# Substitutions in a nanobody against an N-acetyltransferase

Target N-acetyltransferase: MALRVADNPGKSRFEIFDAAEEGGAEEVAGFAEYHLYRDQIAFIHTEVDPRFGGRGLGGALARAALDAARERELAVLPFCPFIRGWIGKHPEYVDLVPEGERPRFGF

Starting nanobody, numbered sequentially: QLQLVESGGGLVQAGGSLRLSCTASGSSYDMGWFRQGPGKEREFVAYIIRIGNNAYYADSVKGRFTISRDNAKNTLYLQMNSLKSEDTAVYYCAAYKVSGDDATTVWGKGTRVTVSS

Here is the predicted structure of the unmutated complex.
Amino acid sequence: MALRVADNPGKSRFEIFDAAEEGGAEEVAGFAEYHLYRDQIAFIHTEVDPRFGGRGLGGALARAALDAARERELAVLPFCPFIRGWIGKHPEYVDLVPEGERPRFGF
Amino acid sequence: QLQLVESGGGLVQAGGSLRLSCTASGSSYDMGWFRQGPGKEREFVAYIIRIGNNAYYADSVKGRFTISRDNAKNTLYLQMNSLKSEDTAVYYCAAYKVSGDDATTVWGKGTRVTVSS
Repeated sequence: MALRVADNPGKSRFEIFDAAEEGGAEEVAGFAEYHLYRDQIAFIHTEVDPRFGGRGLGGALARAALDAARERELAVLPFCPFIRGWIGKHPEYVDLVPEGERPRFGF
Repeated sequence: QLQLVESGGGLVQAGGSLRLSCTASGSSYDMGWFRQGPGKEREFVAYIIRIGNNAYYADSVKGRFTISRDNAKNTLYLQMNSLKSEDTAVYYCAAYKVSGDDATTVWGKGTRVTVSS
């Protein structure tokens, strides 16, 4: 199963798609909404559609969004509790959060 | 099981103020306010992290709106000052649940705010 995550800057969110069976339309299964400031990206709202729950989509979405932020040299402000919790479980991503902001998010 | 009940919406003239309340049936959640104006998609307004009650605001409301919470009453507030016609919207309280890789938002029913010029 190939999970596809794409940036949708028109809606200011990363979207994860779960491909339908052969011949079916691709569907947005979840998203991570963000707000960009200069060299920072604030993640403010994350949802995974319950129809697609239990498939690891939330984790894949978080990893892809955070990896994209690192590639773009953006500092991360994880206001969204899902991405903040995911970073807590994957502490190799804490360096994306500015050192002075870490106490604000419980790092 | 978590339920959110908003109140405080109404009709107000531009430049005026309103205070919205949202009472939660449980505690210990990050919470926020969103709004949906006529013909628009729902947009973020303000967010408050449970740890330290740190707040974050959309640029369009910064300096005019203040989010706060009273943990003893399980109540989230949005103080809206210097209201403008573009603030007209249904305002929704949100609370966030995270379970494994699932992210779920619990929404209130919304409270309507109309700002007349």

All structures and binding outcomes described here were computed, not measured.

## D30I, A55I and G100Y

The starting design was the first reference. Its Asp30 contacted target Pro81 and formed a salt bridge with target Arg84, its Ala55 backbone hydrogen-bonded to target Arg104, and its Gly100 grazed the target. In silico, the triple mutant's affinity declined. No reliable pose emerged, and no single substitution could be blamed.

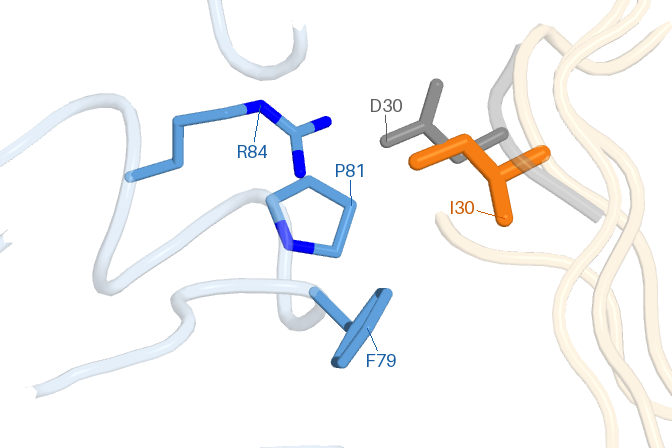
D30I near target Phe79, Pro81 and Arg84, with the old side chain gray, the new one orange and target residues blue. These views use one predicted model apiece and draw its polar contacts as dashes; the discussion ignores those that don't recur across predictions.

## I49M

Binder Ile49 rested against target Phe79 and Phe105. I49M greatly enhanced predicted affinity, and this mutant became the reference. Methionine kept both contacts and added target Arg84, while binder Asn54 gained a hydrogen bond to the backbone of target Arg104. A flexible, unbranched chain may fit this patch better.

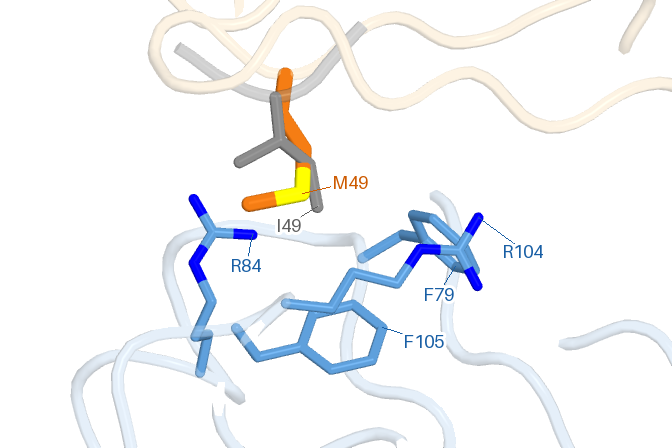
I49M among target Phe79, Arg84, Arg104 and Phe105.

## D30L

Binder Asp30, the salt-bridge partner of target Arg84, was changed to leucine, and computed affinity fell sharply. The complex could not be modelled with confidence, but leucine cannot pair with a positive charge, so losing the bridge was the likely cause.

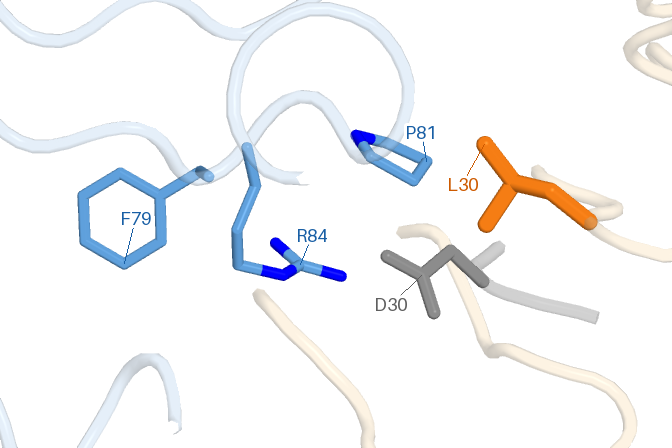
D30L near target Phe79, Pro81 and Arg84.

## A55T

In the reference, binder Ala55 only brushed target Phe79 and Arg104. A55T improved predicted binding and was carried forward. The Thr55 backbone hydrogen-bonded to target Arg104, but alanine had done likewise in the starting design, so the contacts did not fully explain the gain.

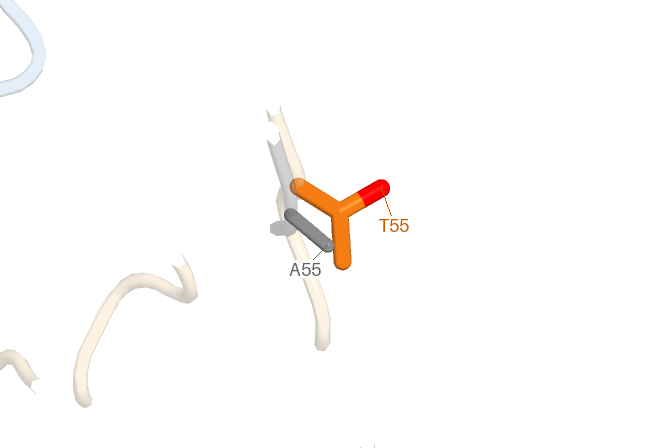
A55T, with no target residue close enough to be drawn.

## T105Y

Binder Thr105 hydrogen-bonded to target His45 and Glu47. The modelled outcome of T105Y was a much less stable complex. Tyrosine touched both residues but bonded only to His45, and binder Val98 lost target Pro81 and Phe82. The bulky ring probably displaced the binder's loop, outweighing a new salt bridge from binder Arg42 to target Glu47.

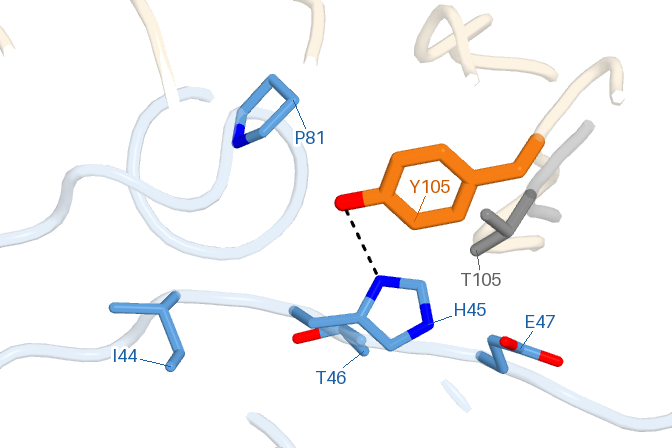
T105Y beside target His45, Glu47 and Pro81.

## R50W, N54S and T104S

Binder Arg50 had no consistent contact, Asn54 hydrogen-bonded to target Arg104, and Thr104 skimmed target Val48 and Pro50. By prediction, these substitutions together probably made no difference to binding, and the reference stood. Ser54 preserved the bond, while Trp50 and Ser104 remained peripheral, which may explain the tolerance.

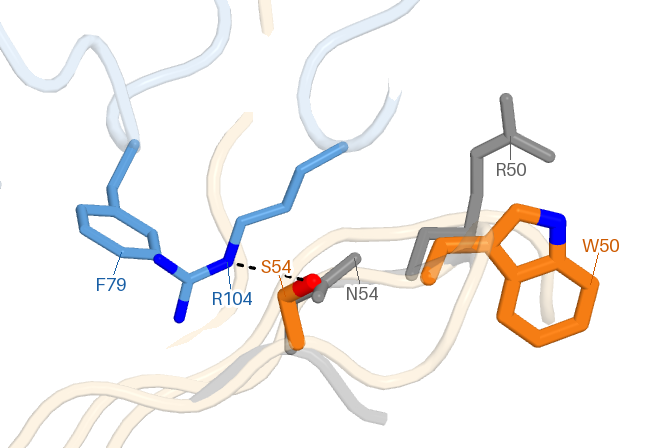
N54S and R50W with target Phe79 and Arg104.

## T55W, D102W and A103L

Binder Thr55 bonded to target Arg104, and Asp102 made only glancing contacts. Binder Ala103 lay against target Thr46, Glu47 and Phe82 and shared a backbone hydrogen bond with target Val48. In silico, this mutant's affinity dropped far below the reference's. Trp55 kept its bond and Trp102 met target Gly53 and Gly54, but Leu103 lost the backbone pairing, and binder Thr105 lost its hydrogen bonds. Loop crowding was plausible, although no substitution was isolated.

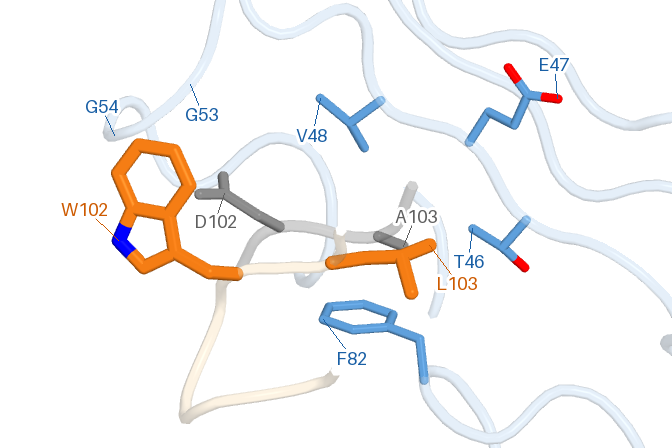
A103L and D102W near target Thr46, Val48, Gly53, Gly54 and Phe82.

## N54S, T55P and Y96E

Binder Asn54 and Thr55 bonded to target Arg104, while Tyr96 leaned on target His45 and Pro81. The combined substitutions reduced predicted affinity. Glu96 reached the backbone of target Thr46 and Pro55 kept its bond, but Ser54 and binder Tyr47 lacked theirs. Proline's rigidity or glutamate's charge could have contributed.

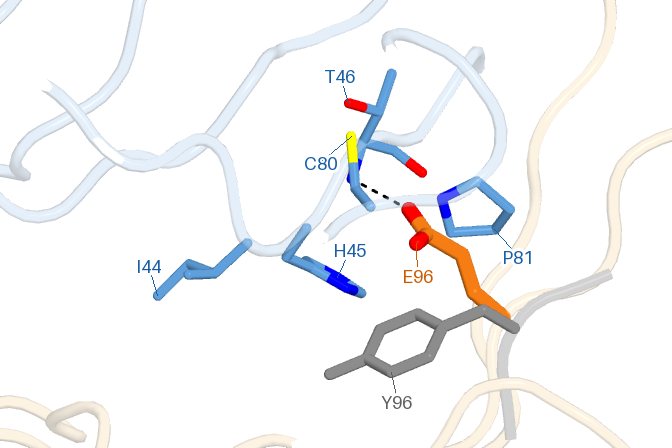
Y96E beside target His45, Thr46 and Pro81.

## N53G, N54S and Y96F

Binder Asn53 had no lasting contact, Asn54 bonded to target Arg104, and Tyr96 touched target His45 and Pro81. With all three replaced, computed affinity rose, giving a new reference. Gly53 stayed free, and Ser54 and Phe96 reproduced the earlier contacts, leaving the gain unexplained and attributable only to the set.

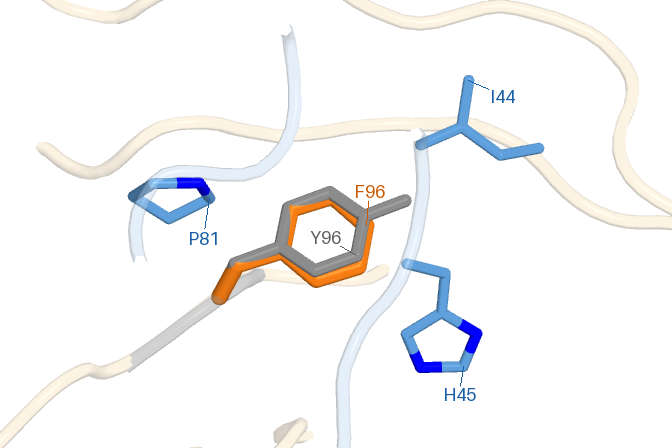
Y96F beside target Ile44, His45 and Pro81.

## M49V

Binder Met49 spanned target Phe79, Arg84 and Phe105. M49V weakened predicted binding. Valine retained only Arg84, and binder Ser54 disengaged from target Arg104. The short, branched side chain apparently could not reach the aromatic rings.

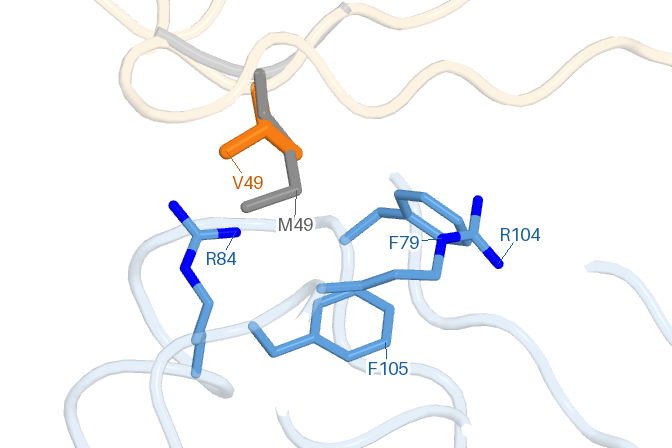
M49V among target Phe79, Arg84, Arg104 and Phe105.

## A103Y

Binder Ala103 nestled against target Thr46, Glu47 and Phe82, its backbone paired with target Val48. The computed result of A103Y was a strongly destabilized complex. Tyrosine added target Cys80 and Pro81 but lost Glu47 and the backbone bond, as leucine had. Binder Asp101 also left target Gly56 and Leu57. Close approach of the backbones seemed to require a small residue.

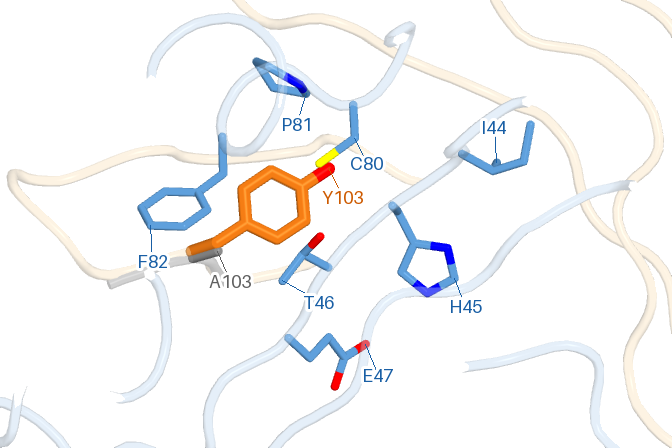
A103Y among target Thr46, Cys80, Pro81 and Phe82.

## R50G, F96Q and T104S

Binder Arg50 lacked a stable partner, Phe96 contacted target His45 and Pro81, and Thr104 touched target Pro50. According to the prediction, replacing them probably impaired binding severely. Gln96 kept its neighbours and bonded to the backbones of target Ile44 and Thr46, Ser104 lost Pro50, and Gly50 remained unengaged. The added bonds may not have repaid the missing ring, though the other substitutions could share responsibility.

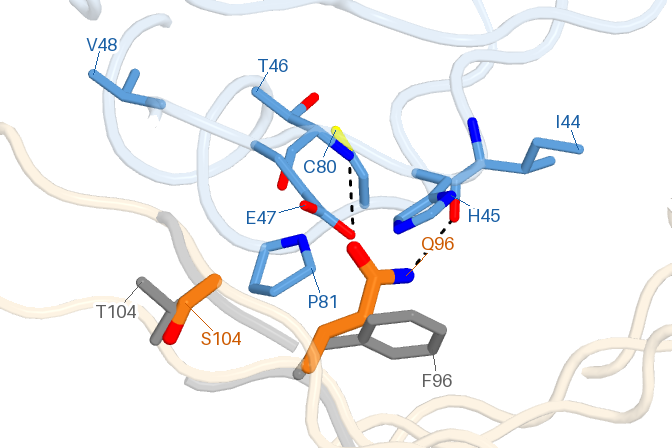
F96Q and T104S near target Ile44, His45, Thr46 and Pro81.

## D102E

Binder Asp102 lightly touched target Gly53 and Phe82. In silico, the D102E mutant's affinity was on par with that of the reference, which was retained. Glutamate reached target Pro50, but extending the same charge apparently offered little.

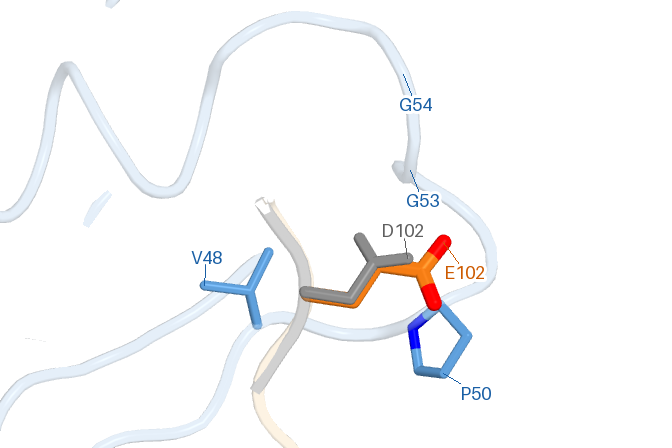
D102E near target Pro50, Gly53 and Gly54.

## M49F

Binder Met49 lay across target Phe79, Arg84 and Phe105. The M49F substitution reduced modelled affinity. Phenylalanine kept these partners, yet binder Ser54 lost target Arg104, suggesting that the rigid ring disturbed the adjacent contact.

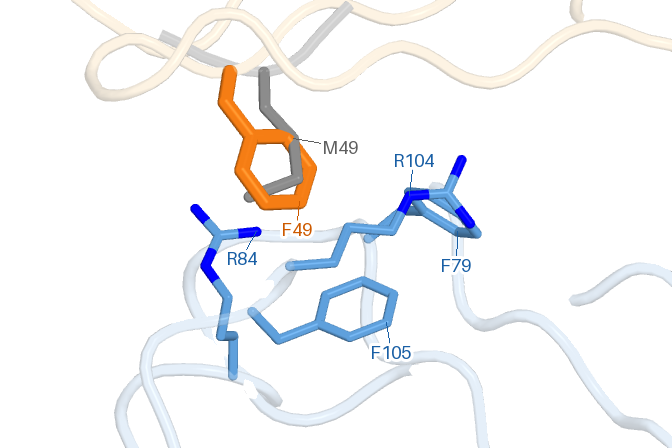
M49F among target Phe79, Arg84, Arg104 and Phe105.

## Y56L

Binder Tyr56 covered target His35, Ala42, Ile44 and Phe79. When it became leucine, predicted affinity fell. Only the Phe79 contact survived, and binder Phe34 lost target His45. Leucine was probably too small to cover this surface.

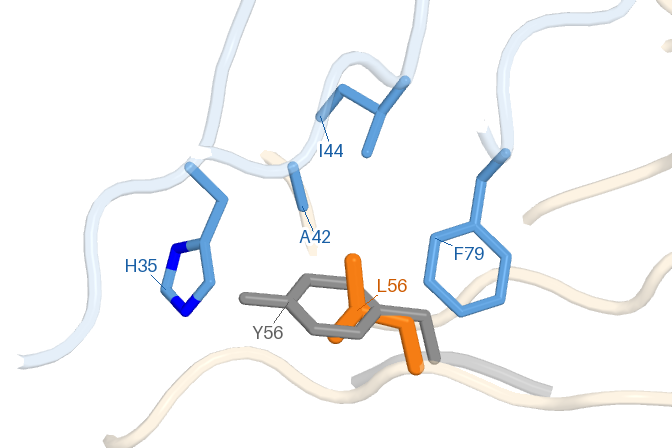
Y56L facing target His35, Ala42, Ile44 and Phe79.

## T55P

Binder Thr55 hydrogen-bonded through its backbone to target Arg104. T55P weakened computed binding. Proline kept that bond, but neighbouring Ser54 exchanged its side-chain bond and packing with Arg104 for a backbone bond. Proline's restricted geometry may have reshaped this segment.

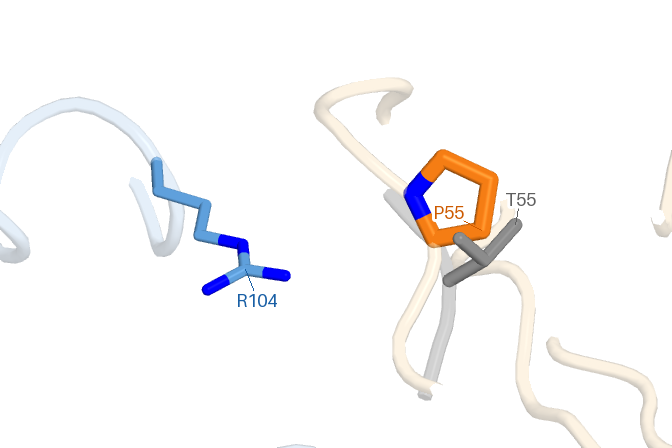
T55P beside target Arg104.

## Y29D, M49F and T105D

Binder Tyr29 had no persistent contact, Met49 touched target Phe79, Arg84 and Phe105, and Thr105 bonded to target His45 and Glu47. The predicted outcome was a greatly destabilized complex, with no dependable pose. M49F had already been unfavorable alone, and Asp105 may additionally have repelled target Glu47.

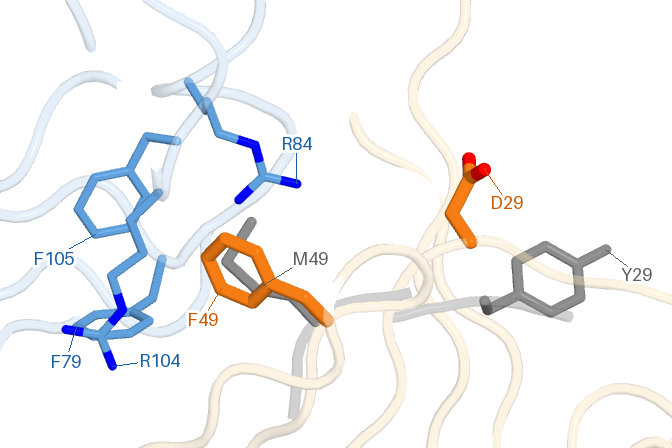
M49F and Y29D with target Phe79, Arg84, Arg104 and Phe105.

## Y47A and D102F

Binder Tyr47 contacted target Phe79 and Cys80, bonding to the former's backbone, while Asp102 grazed target Gly53 and Phe82. By prediction, Y47A with D102F probably improved binding, and both were kept. Phe102 settled against target Pro50 and Gly53, whereas Ala47 made no stable contact and binder Met49 lost target Phe79. The new nonpolar packing may have outweighed these losses, but neither substitution was tested alone.

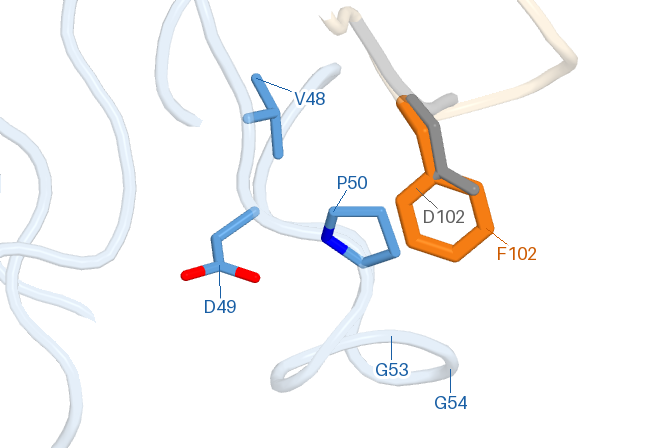
D102F near target Pro50, Gly53 and Gly54.

## The final design and what the target favors

The best design carried Y47A, I49M, N53G, N54S, A55T, Y96F and D102F. It was predicted to bind far better than the starting nanobody, through a confidently modelled interface.

Final nanobody: QLQLVESGGGLVQAGGSLRLSCTASGSSYDMGWFRQGPGKEREFVAAIMRIGGSTYYADSVKGRFTISRDNAKNTLYLQMNSLKSEDTAVYYCAAFKVSGDFATTVWGKGTRVTVSS

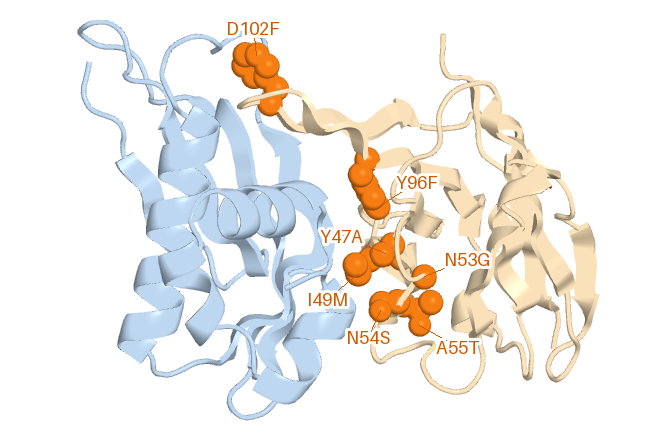
The final complex, with the target pale blue, the binder pale orange and substituted side chains as orange spheres.

The predictions favored an acidic binder residue at 30 opposite target Arg84, flexible methionine at 49 against target Arg84 and Phe105, and broad tyrosine at 56 across target His35, Ala42, Ile44 and Phe79. They also favored small Ala103, paired with the backbone of target Val48, and compact, polar Thr105 beside target His45 and Glu47. Binder Thr55 was preferred near target Arg104, to which either serine or asparagine at 54 could bond. Phenylalanines at 96 and 102, facing target Pro81 and Pro50 respectively, were supported only in combinations.

The predictions disfavored bulk at binder positions 103 and 105, loss of the charge at 30, valine or phenylalanine at 49, proline at 55, leucine at 56 and, less certainly, glutamate or glutamine at 96. New contacts often failed to compensate for disturbing existing hydrogen bonds.